A nanobody against the edge of an acyl carrier protein

A tyrosine with a glutamate on either side marked the site on this target, an acyl carrier protein from the Terrabacteria group. Around it lay further glutamates, a phenylalanine near the start of the chain, and the leucine, serine and methionine with which the chain ended. The binder was a nanobody of 120 residues. All structures and outcomes here were computed, so each is a prediction about binding and none is a measurement.

Target sequence: MNEFQEEVVDILKNKAAEIFGVDAATLSEKTSFVDDLHAKSVNIVQFASALEDEYEVEVPYMELNKMATFADAAQFIDDKLSM

Starting nanobody: QVQLQESGGGLVQAGGSLRLSCAASGSIYRIIKMGWYRQAPGKQRELVAAIINSKRLFYANSVKGRFTISRDNAANTVYLQMNSLKPEDTAVYYCNVLAVLEGGGLHGYWGQGTQVTVSS

Modelled complex:
Amino acid sequence: MNEFQEEVVDILKNKAAEIFGVDAATLSEKTSFVDDLHAKSVNIVQFASALEDEYEVEVPYMELNKMATFADAAQFIDDKLSM
Amino acid sequence: QVQLQESGGGLVQAGGSLRLSCAASGSIYRIIKMGWYRQAPGKQRELVAAIINSKRLFYANSVKGRFTISRDNAANTVYLQMNSLKPEDTAVYYCNVLAVLEGGGLHGYWGQGTQVTVSS
Repeated sequence: MNEFQEEVVDILKNKAAEIFGVDAATLSEKTSFVDDLHAKSVNIVQFASALEDEYEVEVPYMELNKMATFADAAQFIDDKLSM
Repeated sequence: QVQLQESGGGLVQAGGSLRLSCAASGSIYRIIKMGWYRQAPGKQRELVAAIINSKRLFYANSVKGRFTISRDNAANTVYLQMNSLKPEDTAVYYCNVLAVLEGGGLHGYWGQGTQVTVSS
């Protein structure tokens, strides 16, 4: 995972802390939206909105919902921004 | 369509400075990101510095404190001021622009690349 993707993961960790009340320091790039956080559809929309606000690119629910981990989401953002 | 005009590369001795420029022209509605990547022979291309959404800055750790990215919004031009250059900075540098066009849609554009060579 490259340094840019680490910054994206940090955004996701902080958002997860806000949504679920977890300690962001316990999270990592390997954190699963479903298996670790038990994220529901509304939470996936919240993560997508956080990424859209930071990077001004569209993050459709259907795209983010296919992703298992924070690392997968960070790769998606990196790919989008390096088109 | 968007066109990128890159300039500013060349040969410099270690400790020297160079300034790269990249001007974007065309039917641009909004620029989402402007940045610089580099690729040394036998290595993968890496993001060096970027301005995202006109406010979020990114720098690779290897260039922090030595390189400064800036943008002239009126000219749609991004600059990379490279100070205290090291031989390890030797690479082809590519401008990258992510933009929404007047006709809609998000598109990415890459410059042709400019060689930066830092000698001992």

Residues are numbered sequentially along each chain, without an antibody numbering scheme. In the starting model, the nanobody's CDR2 and nearby framework faced the target's Glu3, Phe4, Glu7 and the stretch from Glu54 to Glu56. CDR1 reached Glu56 and Leu81, while CDR3 and other framework residues met the target's tail, Leu81 to Met83. Each mutant carried one swap in the nanobody and was compared with the working design, the best sequence found up to that point.

Arg56His, in CDR2, gave a large predicted loss. The arginine had formed salt bridges with the target's Glu7 and Glu54 while lying against Tyr55. Histidine is shorter and mostly uncharged at neutral pH, so it may have been unable to replace those links in this setting. The mutant could not be placed on the target with confidence, which left that explanation untested.

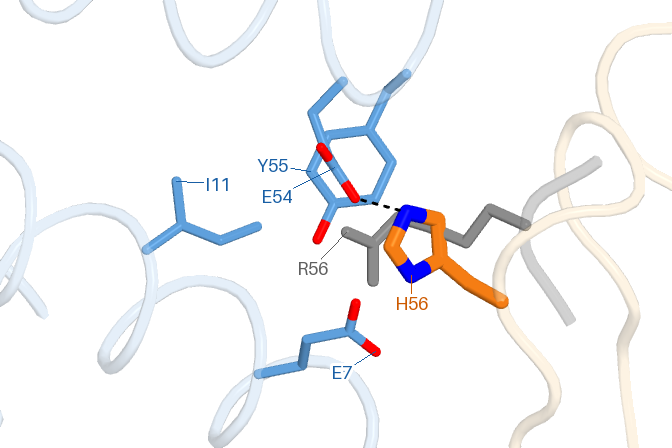
Arg56His near the target's Glu7, Glu54 and Tyr55, with the old side chain in gray, the new one in orange and target residues in blue. Only one of the repeated predictions is pictured each time, with dashes for its possible hydrogen bonds; a bond that most other predictions lack is treated as absent in the text.

Leu98Val, in CDR3, also brought a large predicted loss. The leucine had rested against the target's Leu81 and Met83, a nonpolar pair well suited to it. Valine keeps that character but is a carbon shorter. No reliable binding geometry emerged, and shorter reach alone was an uncertain explanation for so large an effect.

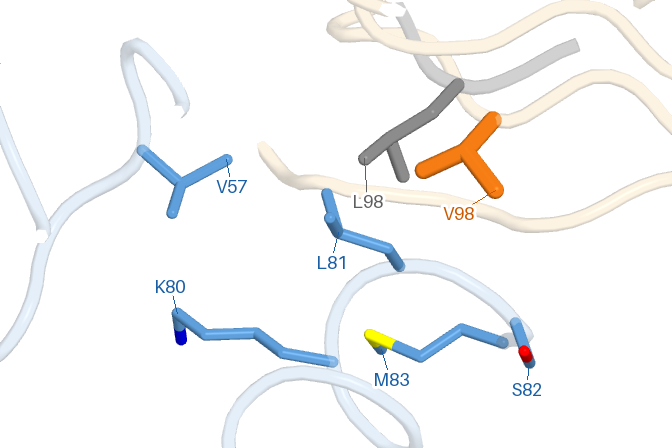
Leu98Val beside the target's Val57 and Lys80 to Met83.

With Arg56Asn, the outcome was a predicted loss. The asparagine made a hydrogen bond to the backbone of the target's Glu54, but the salt bridges to Glu7 and Glu54 were gone, as was the contact with Tyr55. A small amide apparently made only a partial substitute for a side chain that had engaged both the acids and the ring.

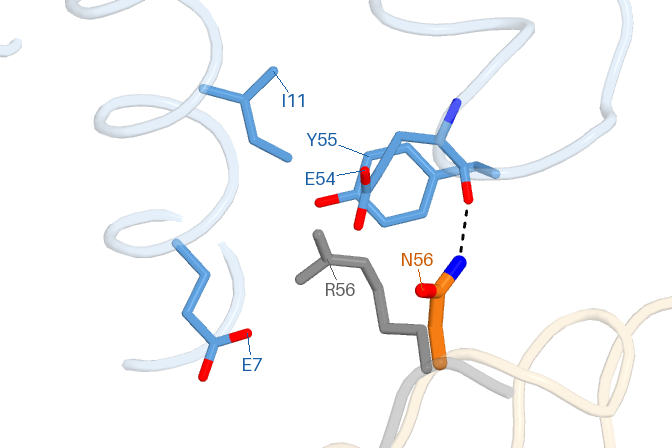
Arg56Asn with the target's Glu7, Ile11, Glu54 and Tyr55.

Phe58Tyr, in CDR2, produced a large predicted loss. The phenylalanine had lain against Glu3, Phe4 and Glu7 on the target's first helix, and the mutant had no dependable placement. Tyrosine adds only a hydroxyl, but that group needs room and is costly to remove from water, either of which could have mattered at a closely fitted ring.

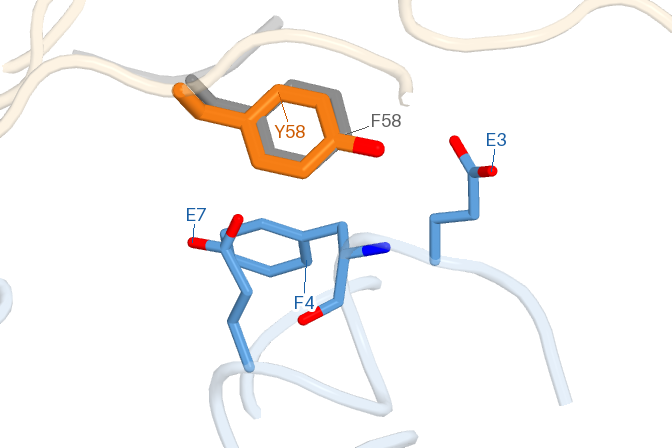
Phe58Tyr next to the target's Glu3, Phe4 and Glu7.

A predicted loss followed Arg30Leu, in CDR1. The arginine had only grazed the target's Glu56, and the leucine kept no consistent contact with the target. So slight a contact did not readily explain the result. One possibility was that the positive charge had helped at a distance, since opposite charges attract without touching and this surface was rich in glutamate.

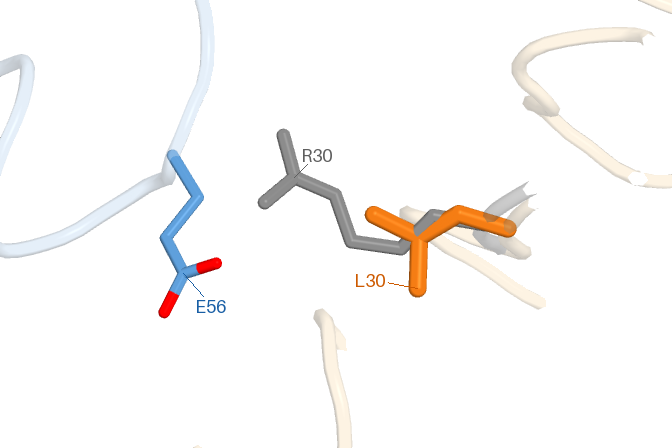
Arg30Leu and the target's Glu56.

Leu98Tyr came out as a large predicted loss. It put a broad ring with a polar tip where leucine had met the target's Leu81 and Met83, and the resulting complex was too uncertain to interpret. The ring may have been too bulky for the space beside the tail.

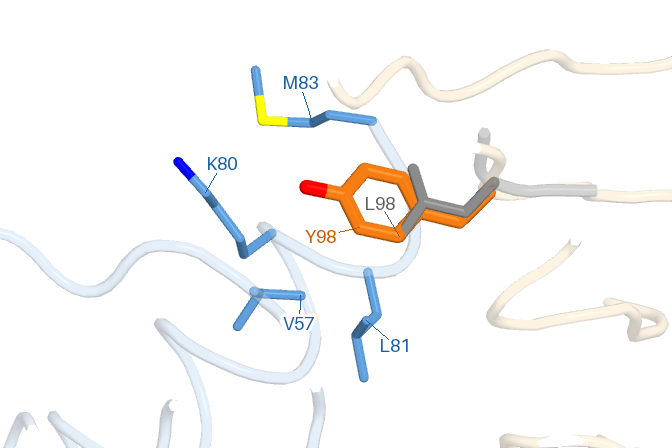
Leu98Tyr among the target's Val57, Lys80, Leu81 and Met83.

For Ile52Glu, in CDR2, the predicted loss was again large. The isoleucine had touched the target's Phe4, Tyr55 and Leu81, a hydrophobic cluster drawn from distant parts of the chain. No trustworthy arrangement was found for the mutant. Glutamate would probably have buried a charge among those side chains and brought it close to the target's own acids. The starting sequence thus remained the working design.

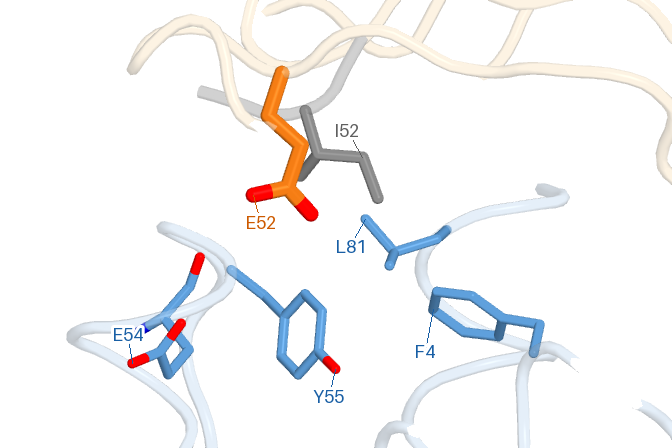
Ile52Glu laid onto the earlier design's pose, with the target's Phe4, Glu54, Tyr55 and Leu81.

Asn53Gly, in CDR2, gave a large predicted gain. The asparagine had formed a hydrogen bond to the backbone of the target's Glu54 and pressed against Glu56, whereas the glycine only brushed Glu56. However, the neighboring nanobody residue, Ser54, now made a hydrogen bond to Glu56 through its backbone. Glycine takes little space and allows backbone angles that other residues resist, so it plausibly let the loop settle into a better fit. A side chain could evidently make a reasonable contact and still be worth removing. This mutant became the working design.

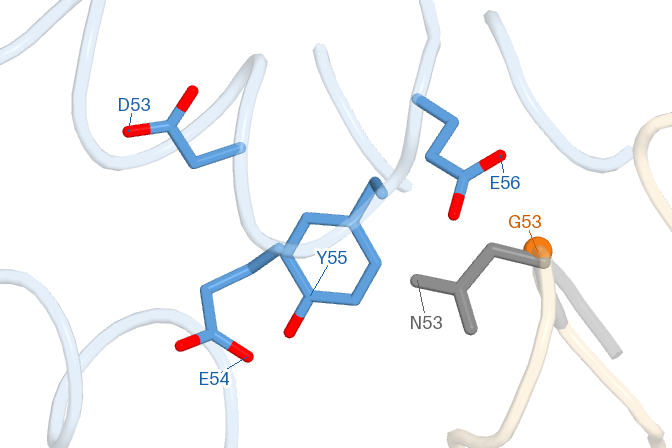
Asn53Gly alongside the target's Asp53, Glu54, Tyr55 and Glu56.

Arg56Leu, made with Gly53 in place, led to a large predicted loss. Leucine could offer neither charge nor hydrogen bonds to the target's Glu7 and Glu54, and it held no lasting contact with the target at all. The disturbance spread: the nanobody's Ile52 left Phe4 and Leu81 and picked up Glu56, and its Lys33 stopped packing against Leu81. A polar anchor at position 56 seemed to help keep the hydrophobic contacts in register.

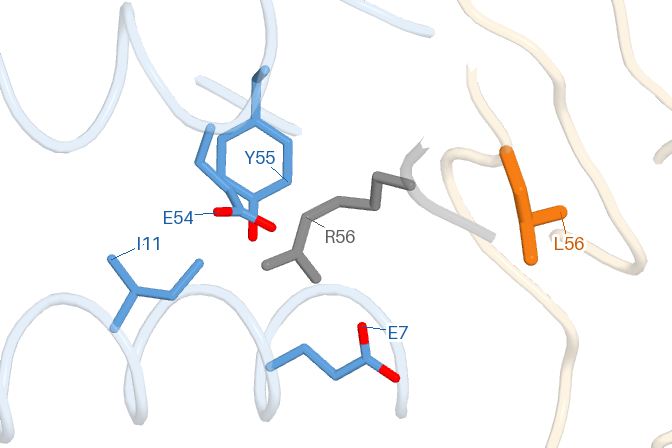
Arg56Leu facing the target's Glu7, Ile11, Glu54 and Tyr55.

Leu98Val, repeated on the Gly53 background, left predicted binding essentially unchanged. The valine still touched the target's Leu81 but no longer reached Met83, and the nanobody's Lys33 lost its packing on Leu81. The same swap had been very costly in the starting sequence, so the improved CDR2 may have made these contacts more dispensable. With no gain to carry forward, the working design kept Leu98.

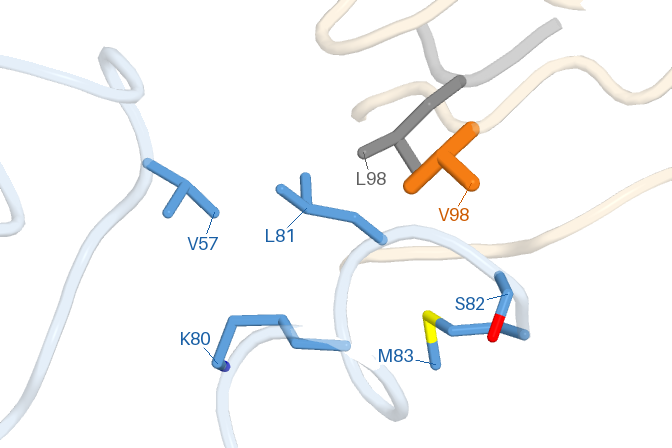
Leu98Val in the Gly53 design, with the target's Val57 and Lys80 to Met83.

Gly108Leu, in CDR3, resulted in a large predicted loss. The glycine had made only glancing contact with the target's Met83, and the mutant yielded no credible complex. Although leucine and methionine are chemically compatible, the added side chain may have crowded the tail or changed the shape of the loop. The contacts could not distinguish these possibilities.

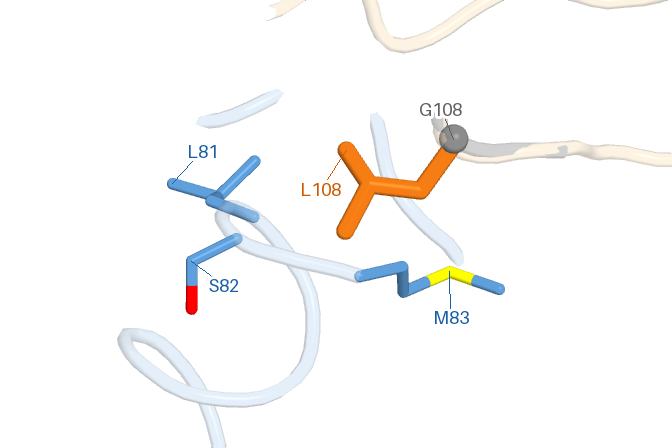
Gly108Leu superimposed on the earlier design's pose, near the target's Leu81, Ser82 and Met83.

Gly53Pro incurred a large predicted loss. The glycine had sat lightly against the target's Glu56, and with proline the nanobody's position became uncertain. Proline restricts the backbone and lacks an amide hydrogen, so it probably prevented the loop shape that had brought the nanobody's Ser54 to Glu56.

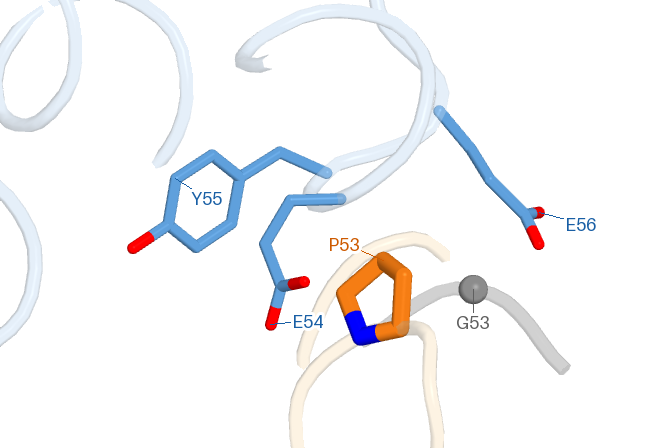
Gly53Pro beside the target's Glu54, Tyr55 and Glu56.

The prediction for Leu98Trp was a large loss. Leucine's contacts with the target's Leu81 and Met83 gave way to a complex that could not be modelled reliably. Taken with the tyrosine mutant, this suggested that the position had little room for an aromatic ring, even though a smaller aliphatic residue could be tolerated on the Gly53 background.

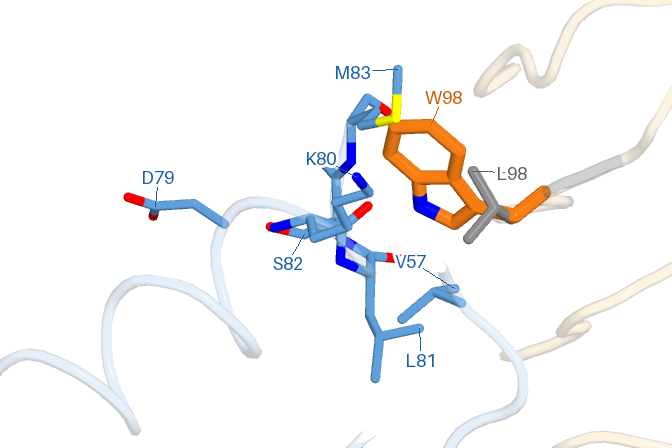
Leu98Trp overlaid on the earlier design's pose, with the target's Val57 and Asp79 to Met83.

Arg56His, now combined with Gly53, gave a predicted gain. In place of the arginine's salt bridges, the histidine formed hydrogen bonds with the target's Glu7 and Glu54, and its ring lay against Glu54 and Tyr55. Elsewhere, the nanobody's Ile32 gained a contact with Val57, while its Phe58 drew away from Glu7. The swap had caused a large predicted loss when position 53 was asparagine, so its value depended on that neighbor. Glycine may have let the loop approach in a way that brought the shorter histidine within reach of both acids. The working design now carried Asn53Gly/Arg56His.

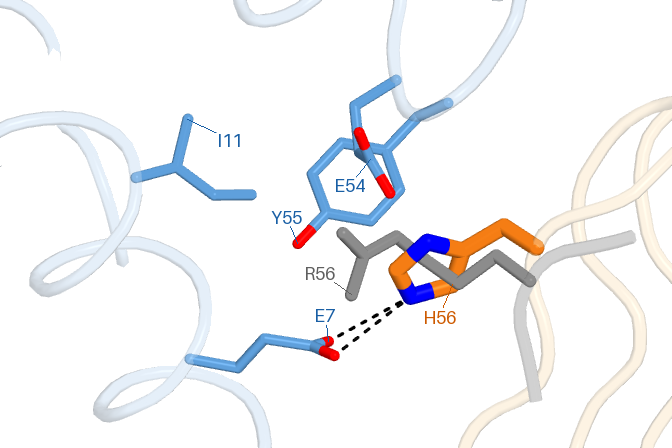
Arg56His in the Gly53 design, with the target's Glu7, Ile11, Glu54 and Tyr55.

Gly53His caused a large predicted loss. Where glycine had skimmed the target's Tyr55 and Glu56, the histidine packed against Glu56, but the backbone hydrogen bond from the nanobody's Ser54 to that residue disappeared. The nanobody's Ile32 also parted from Val57, and its Ile52 from Phe4. As with asparagine, a side chain here appeared to make its own contact at the expense of the surrounding fit.

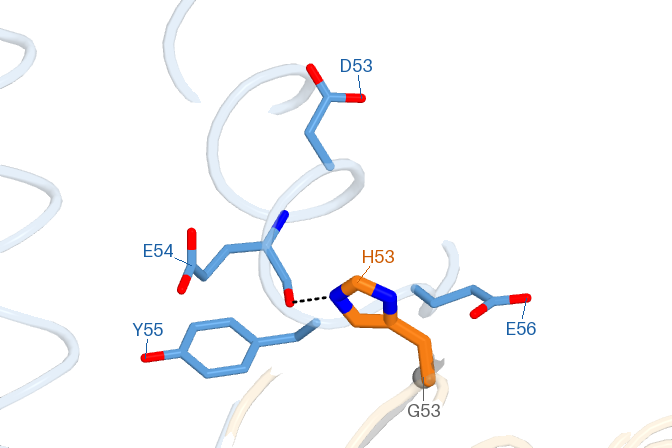
Gly53His against the target's Asp53, Glu54, Tyr55 and Glu56.

Phe58Tyr, tried on the double mutant, registered a large predicted loss. The tyrosine kept the ring's contacts with the target's Glu3 and Phe4 and added a hydrogen bond to the backbone of Phe4, while the nanobody's Ile32 lost touch with Val57. These changes did not fully account for the size of the loss, although accommodating the hydroxyl may have shifted the nanobody. On both backgrounds, the predictions preferred phenylalanine.

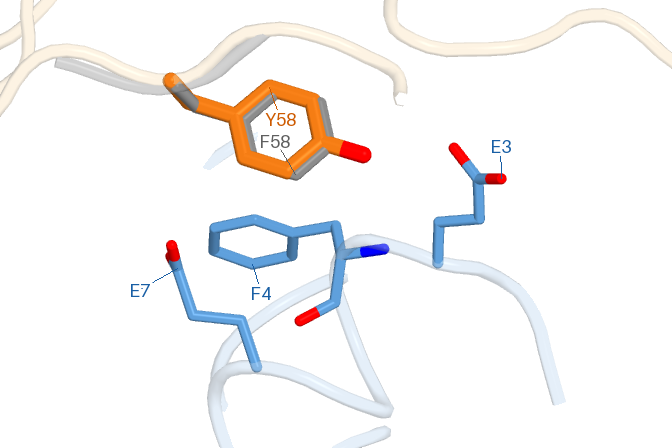
Phe58Tyr in the Gly53/His56 design, with the target's Glu3, Phe4 and Glu7.

The best design overall was Asn53Gly/Arg56His, which showed a large predicted gain over the starting nanobody and had a confidently modelled interface.

Final nanobody: QVQLQESGGGLVQAGGSLRLSCAASGSIYRIIKMGWYRQAPGKQRELVAAIIGSKHLFYANSVKGRFTISRDNAANTVYLQMNSLKPEDTAVYYCNVLAVLEGGGLHGYWGQGTQVTVSS

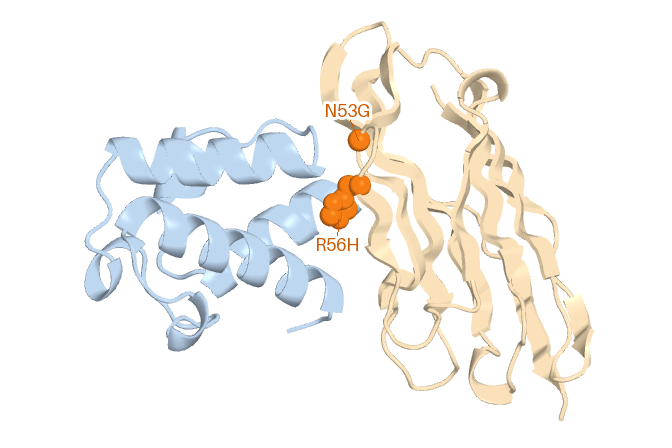
The whole final complex, with the target in pale blue, the nanobody in pale orange and the positions of Asn53Gly and Arg56His shown as orange spheres.

For this target, the predictions favored a nonpolar center with well-placed polar contacts around it. The nanobody's Ile52 covered the target's Phe4, Tyr55 and Leu81, its Phe58 met Glu3 and Phe4, and its Leu98 lay against Leu81 and Met83. In CDR2, the preferred combination was glycine at 53, with Ser54 hydrogen bonding to the target's Glu56, and histidine at 56, engaging Glu7, Glu54 and Tyr55. With asparagine at 53, arginine was the better choice at 56. Other nanobody residues completed the modelled interface but were never varied: Ile32 on Val57, Leu47 on Phe4, Leu106 on Met83, and Lys33, Asn61 and Trp110 hydrogen bonding to Leu81, Glu3 and Met83, respectively.

The predictions disfavored an acid at nanobody position 52, a hydroxyl on the ring at 58, aromatic bulk at 98, any of the tested replacements for Gly53, and leucine or asparagine at 56. They also favored keeping Arg30 and Gly108, although each made only faint contact with the target.